User: The target is a sulfurtransferase TusA family protein from Streptomyces.

Target sequence: MCAASPAASSDATAPDDSVRAVVDAGGEPWSRILVLLERRRCELPLGSVLELHSANPQVRSSVREWCRLTGSTLLAEEETGDVSAYRIKLPPPPVHGTPTPFPVPKPESP

Starting binder sequence: SLEEREERLKEDIRFFRSQAKEAREEIKKTSDPREVEEFIQILIKDERLILERIIALIELRARRQ

Co-folded model of the target and the binder:
Amino acid sequence: MCAASPAASSDATAPDDSVRAVVDAGGEPWSRILVLLERRRCELPLGSVLELHSANPQVRSSVREWCRLTGSTLLAEEETGDVSAYRIKLPPPPVHGTPTPFPVPKPESP
Amino acid sequence: SLEEREERLKEDIRFFRSQAKEAREEIKKTSDPREVEEFIQILIKDERLILERIIALIELRARRQ
Repeated sequence: MCAASPAASSDATAPDDSVRAVVDAGGEPWSRILVLLERRRCELPLGSVLELHSANPQVRSSVREWCRLTGSTLLAEEETGDVSAYRIKLPPPPVHGTPTPFPVPKPESP
Repeated sequence: SLEEREERLKEDIRFFRSQAKEAREEIKKTSDPREVEEFIQILIKDERLILERIIALIELRARRQ
């Protein structure tokens, strides 16, 4: 059981944005956090919510840019002491099928 | 506006370049071949994304002539 996923949440409600995975990055620089996020994106169903915990305040802007560039949604950002928790909803499944593991343009034409 | 689109493209390029630079620094520090491969994949993707943005920027600037 994930610490953020109490007994009533994950199995009972389809529209619930409950956290499916927690990535504990400690004080790692952004490039290492990106590797961790990439691994979790590949493991999780599209549209899942993950939570990144980081003690590195310099990555805040990178997390926000990553969310924008990948089409992910930053649902919440909370600080507890020196640790920031970023709750991130991964983009929904693409119409064409294959997700990319990295910041992607939206599947659209202008 | 065209100016706003240009600024977003520049911001994207700066972000991807910074990400790639950091990955190159991590490769120098890393002795684990699996981690090296992961950072190389980041570099390859960043360079592709940078190229796409540069092409878009060139096209946008041509329209502003």

All structures and effects on binding here come from a model, with nothing measured in the lab.

The first candidate makes two edits to the binder, E11K and Q19N. What happens?

Reply: Both sit in the binder's first helix, where E11 lies near the like-charged target E65, and Q19 hydrogen-bonds to target W30 while touching W30 and L34. The pair is predicted to bind better and becomes the parent sequence.

K11 now rests against target E65 and forms a salt bridge with it, while N19 keeps the hydrogen bond and the L34 contact. Binder E26 gains a hydrogen bond to target S31, and binder E22 loses one to the W30 backbone. Turning repulsion into attraction plausibly helps, but neither edit can be credited alone.

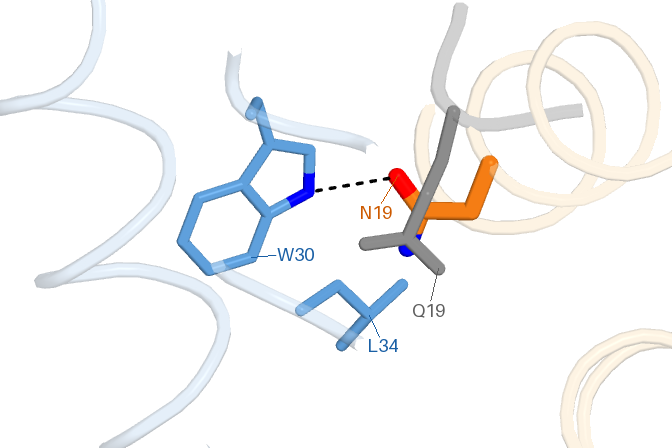
Q19N beside target W30 and L34, with the old side chain gray, the new one orange and target residues blue. These views use one predicted model apiece and draw its polar contacts as dashes; some don't hold up in repeat predictions, and the text doesn't count them.

User: What about D12E, on the same helix?

Reply: Binder D12 forms a salt bridge with target R68, touches L69 and lies near the negative E65. The edit is predicted to be deleterious, so D12 stays. The model cannot place this candidate reliably. Since the charge is unchanged, glutamate's extra length may be the difficulty.

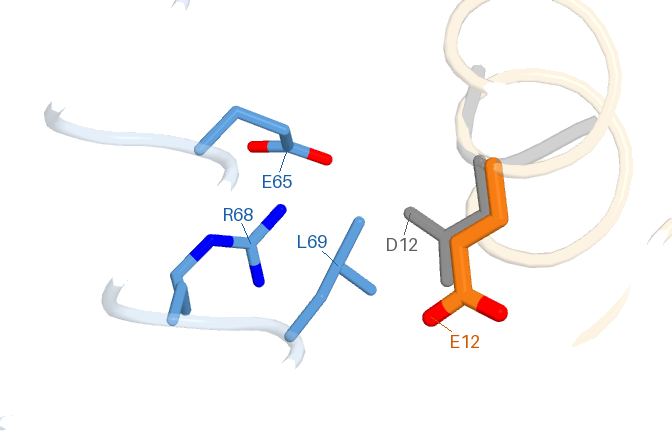
D12E with target E65, R68 and L69.

User: How does L49I fare in the second helix?

Reply: Binder L49 has no consistent contact with the target. This candidate is far less likely to bind, by the model, and is dropped. No dependable arrangement of the complex emerges, and the contacts do not explain the loss.

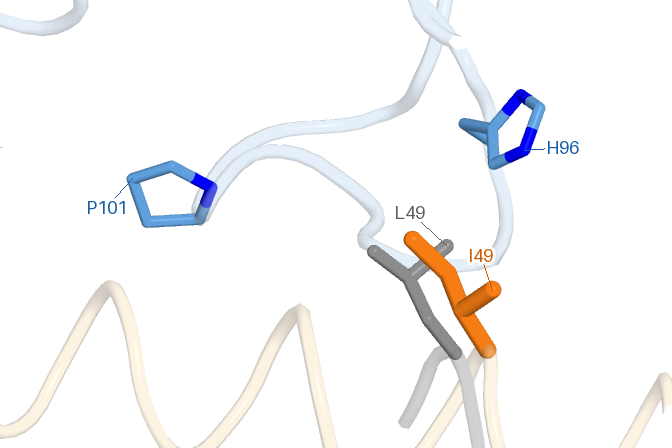
L49I with target H96 and P101.

User: What does F15G do?

Reply: F15, in the binder's first helix, nestles against target W30, S62, E65, W66 and L69. With glycine, the design is expected to be a much weaker binder, so the parent sequence stands. Its position on the target becomes uncertain. Removing the ring probably leaves a largely hydrophobic patch uncovered, and glycine can also loosen a helix.

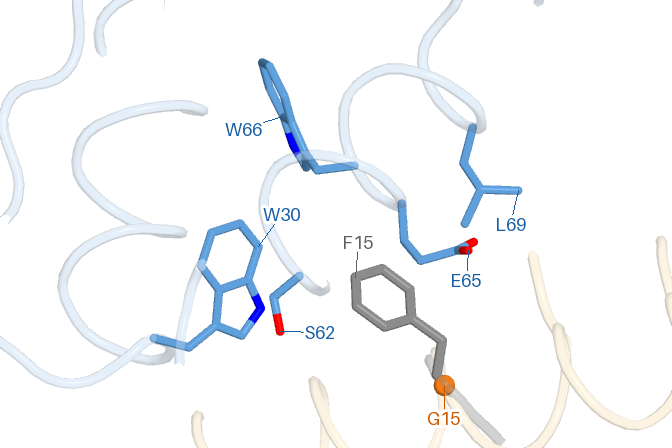
F15G overlaid on the parent sequence's pose, with target W30, S62, E65, W66 and L69.

User: And F15V?

Reply: Valine replaces the same ring, which touches both target W30 and W66. The candidate is predicted to bind far worse and is set aside, with no clear placement. Valine is hydrophobic, but its short, branched side chain likely cannot span the surface that phenylalanine covers.

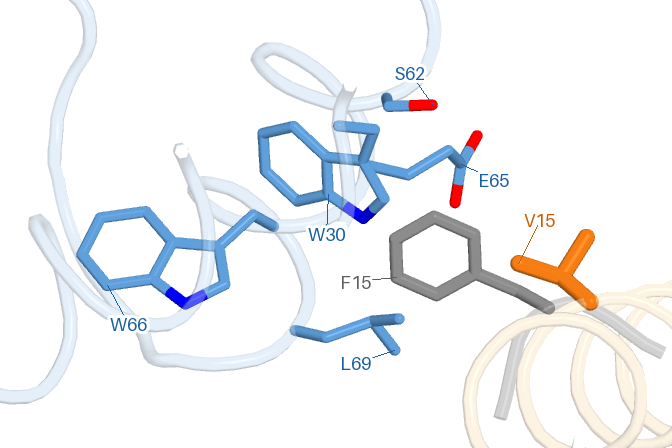
F15V superimposed on the parent sequence's pose, beside target W30, S62, E65, W66 and L69.

User: What comes of D12A?

Reply: This removes the aspartate that pairs with target R68, touches L69 and sits near E65. The edit is predicted to be beneficial and joins the parent sequence. A12 keeps only the L69 contact. A small, neutral, helix-friendly residue seems to suit this spot, and relief from repulsion by E65 may outweigh the lost salt bridge.

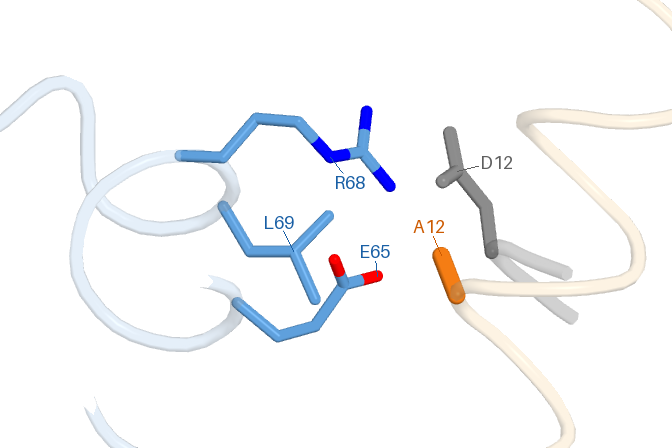
D12A with target E65, R68 and L69.

User: How does F15H compare with that parent sequence?

Reply: Binder F15 still lies against target W30, S62, E65, W66 and L69. Histidine makes the design much less likely to bind, by the model, and is not kept. No trustworthy complex results. Its ring is aromatic, but probably too small and polar for this patch.

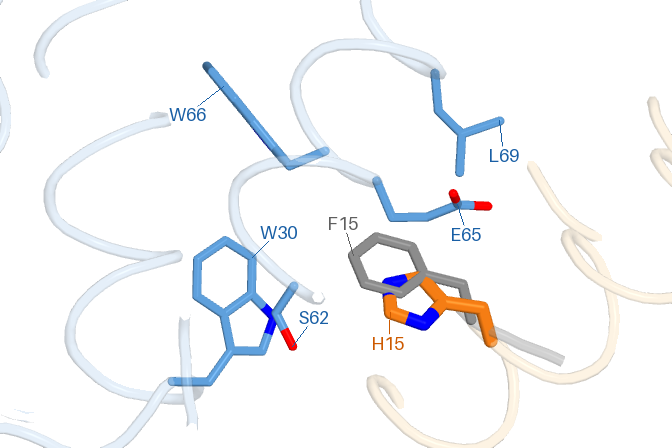
F15H laid over the parent sequence's pose, with target W30, S62, E65, W66 and L69.

User: What about F15L?

Reply: Leucine takes the place of the ring between target W30, W66 and L69. This candidate is expected to be a weaker binder, so F15 remains.

The binder shifts, and L15 touches target S61, S62 and E65. Binder A12 loses target L69, while binder F16 gains E65. Binder N19 moves its hydrogen bond from target W30 to S62 and leans on W30 in place of L34. Leucine's hydrophobic bulk may replace part of the ring's role without reproducing its flat shape.

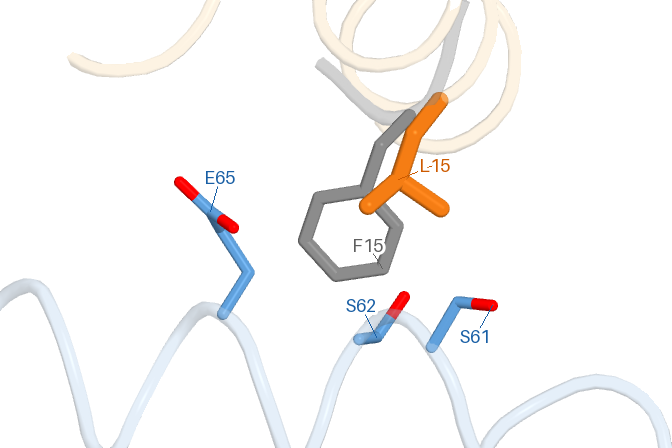
F15L with target S61, S62 and E65, the earlier binder overlaid on the new pose.

User: What happens with E26W, farther along the first helix?

Reply: Binder E26 touches and hydrogen-bonds to target S31 and forms a salt bridge with R32. The edit is predicted to be strongly deleterious and is discarded. The model finds no reliable fit, likely because a bulky, neutral ring cannot replace the carboxylate's polar interactions.

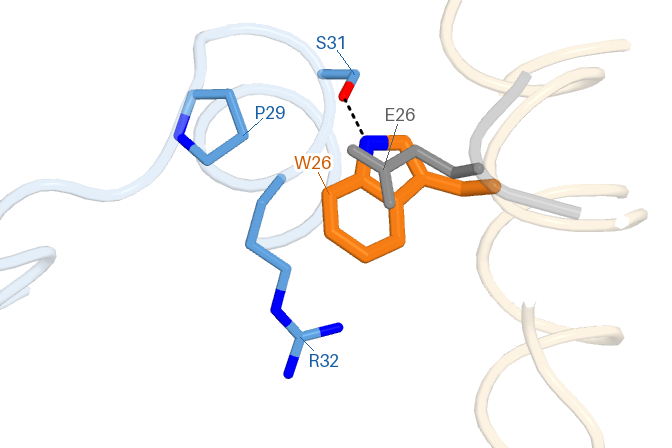
E26W with target P29, S31 and R32.

User: And R8D, near the start of that helix?

Reply: Binder R8 sits close to target R68, putting two positive charges together. The candidate is predicted to bind better, and D8 is carried forward. It forms a salt bridge with R68, so the gain probably comes from exchanging a repulsive pair for an attractive one.

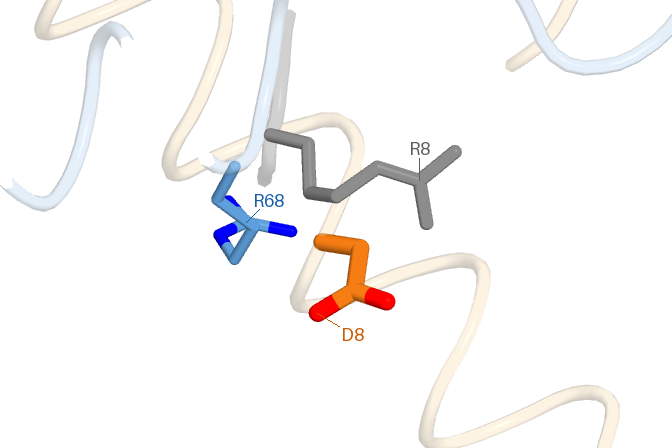
R8D with target R68.

User: What is the effect of A12R?

Reply: Binder A12 touches target L69. With arginine, a much weaker binder is expected, and the parent sequence keeps alanine. The binding arrangement is unresolved. A long side chain may crowd this spot, and its positive charge could also repel target R68.

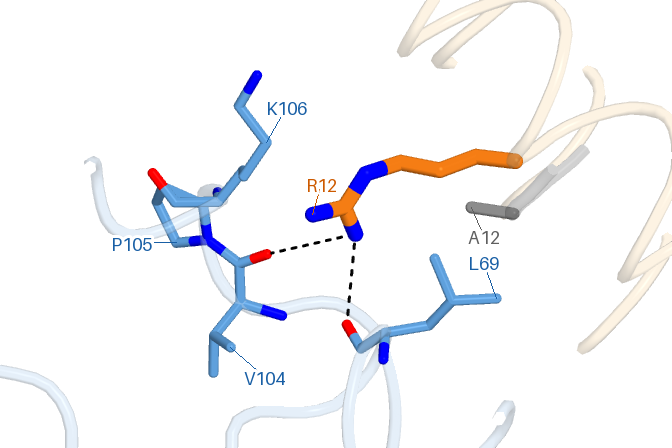
A12R with target L69, V104, P105 and K106.

User: How does F15Y do?

Reply: It adds a hydroxyl to the ring that meets target W30, S62, E65, W66 and L69. The candidate is predicted to bind far worse and is not adopted.

Y15 keeps those neighbors and hydrogen-bonds to W30, but the binder moves. Binder D8 gains contact with target R68, including a backbone hydrogen bond, and binder E22 bonds to the W30 backbone. Meanwhile, binder K11 loses its salt bridge to target E65, and binder A12 and N19 lose target L69 and L34, respectively. Making room for the hydroxyl seems to cost more than the new bonds return.

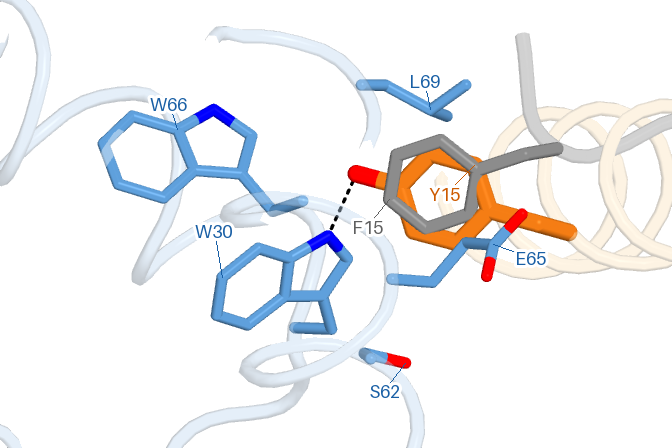
F15Y with target W30, S62, E65, W66 and L69.

User: What about F39L in the second helix?

Reply: Binder F39 lies against target S31, R32 and V35. By the model, the leucine version is far less likely to bind, so F39 stays. The candidate has no well-defined position on the target, suggesting that the broad ring gives support that leucine cannot.

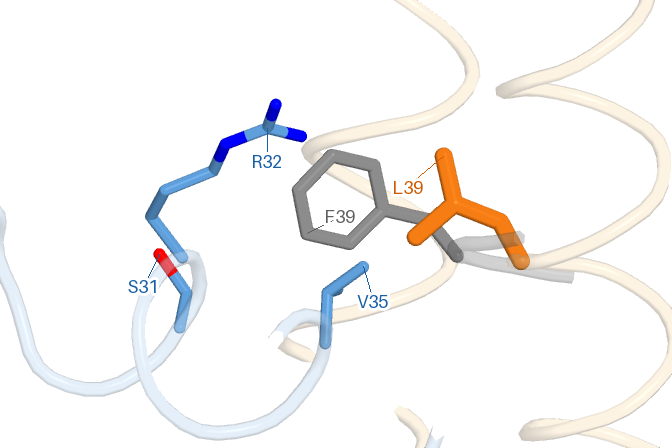
F39L with target S31, R32 and V35.

User: And A56G, later in that helix?

Reply: Binder A56 makes no lasting contact with the target. The edit is predicted to be neutral, and the parent sequence is unchanged. The binder shifts, but G56 also lacks a regular partner, which fits a position contributing little to the interface.

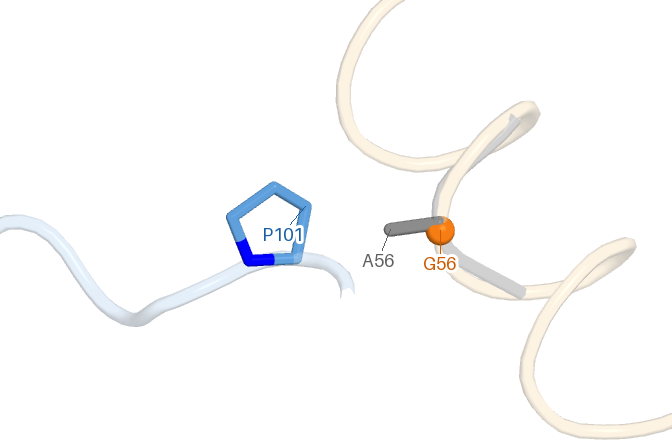
A56G with target P101, the earlier binder superimposed on the new pose.

User: What does A12M give?

Reply: It lengthens the small side chain resting on target L69. The change is predicted to be highly deleterious and is left out. The model cannot settle on a complex. Methionine is uncharged, so size looks like the feature it shares with glutamate and arginine here.

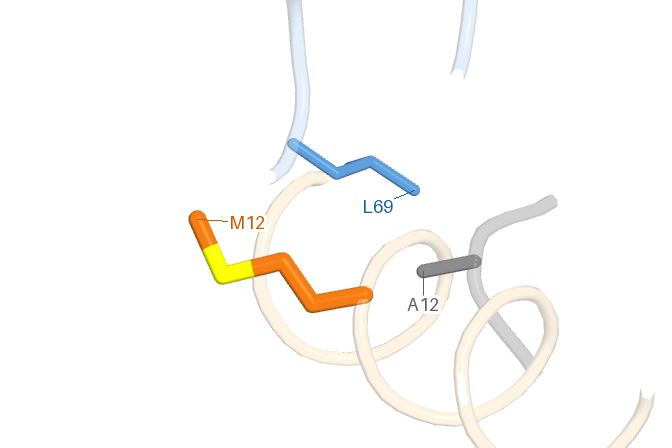
A12M with target L69.

User: How about E26I?

Reply: The binder's glutamate supplies a hydrogen bond to target S31 and a salt bridge to R32. This candidate is expected to be a far weaker binder, so E26 is retained. As with tryptophan, its placement is uncertain, probably because it cannot satisfy those polar partners.

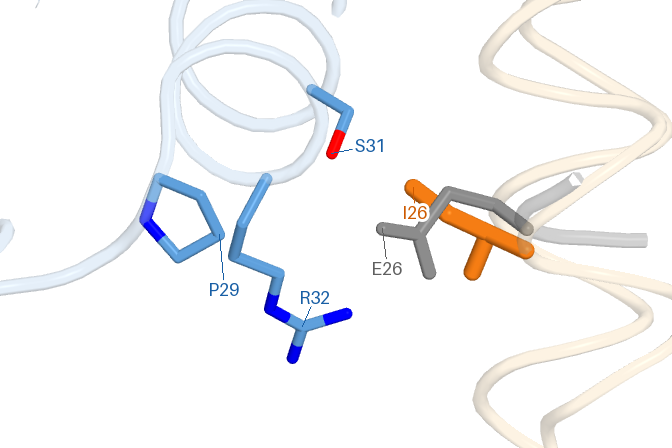
E26I with target P29, S31 and R32.

User: What happens with I42Q?

Reply: I42, in the binder's second helix, touches target L34 and E38. The candidate is more likely to bind, by the model, and becomes the parent sequence. Q42 lies against target L34 and V35. A flexible, polar side chain may suit this border between hydrophobic and charged residues, though the contacts alone do not clearly explain the gain.

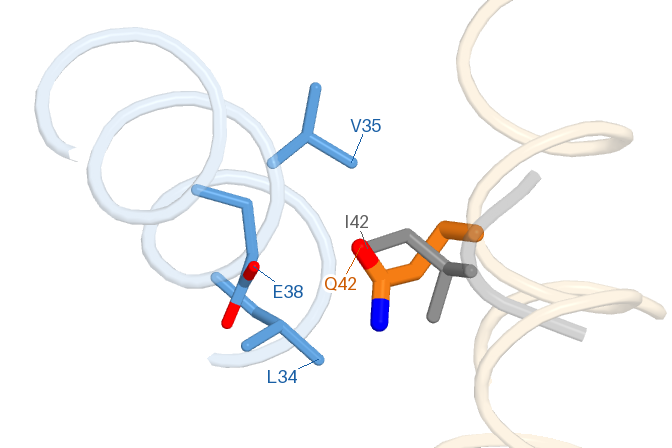
I42Q with target L34, V35 and E38.

User: What do K11F and A12V do together?

Reply: Binder K11 touches target E65 and forms a salt bridge with it, while lying near the positive R68. Binder A12 touches target L69. The pair is predicted to bind much worse, and neither edit is kept. No reliable complex is found. The lost salt bridge, crowding by valine or both could be responsible.

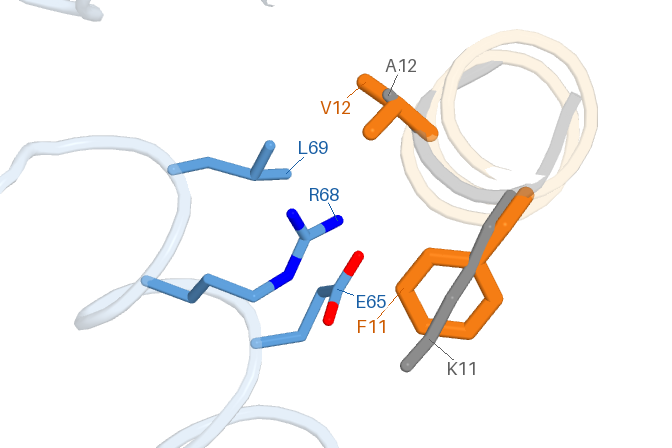
K11F and A12V overlaid on the parent sequence's pose, with target E65, R68 and L69.

User: Which design comes out best overall?

Reply: It carries R8D, E11K, D12A, Q19N and I42Q. It is predicted to bind far better than the starting binder, and its interface is modelled with confidence.

Final sequence: SLEEREEDLKKAIRFFRSNAKEAREEIKKTSDPREVEEFIQQLIKDERLILERIIALIELRARRQ

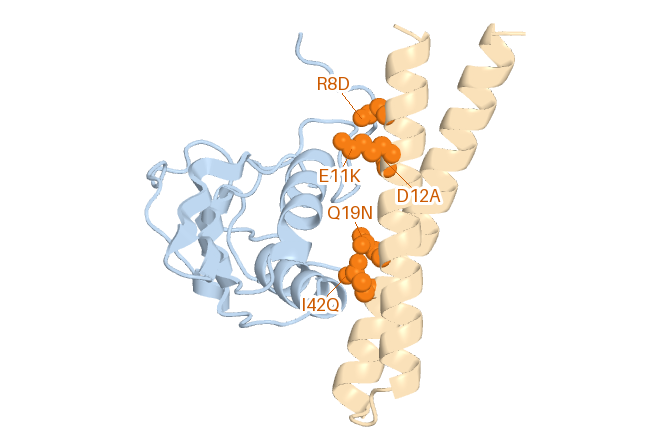
The whole final complex, with the target pale blue, the binder pale orange and side chains that differ from the start as orange spheres.

User: What does this target want from a binder?

Reply: The predictions favor phenylalanine at binder position 15, against target W30, W66 and L69, and at binder position 39, against target R32 and V35. They prefer a small alanine at binder position 12, which joins binder F16 on target L69. Binder N19 offers a hydrogen bond to target W30, and binder Q42 covers target L34 and V35.

Around these contacts, the model favors complementary charges. Binder D8 pairs with target R68, binder K11 with target E65, and binder E26 with target R32. Binder E35, E38 and K45 also form salt bridges, to target R32, R39 and E38 respectively, though no edit tests them.

The predictions argue against larger residues at binder position 12, hydrophobic replacements for binder E26, and like charges facing each other. Even conservative edits call for caution: F15Y, F39L and L49I are all expected to weaken binding greatly, although L49 has no consistent target contact.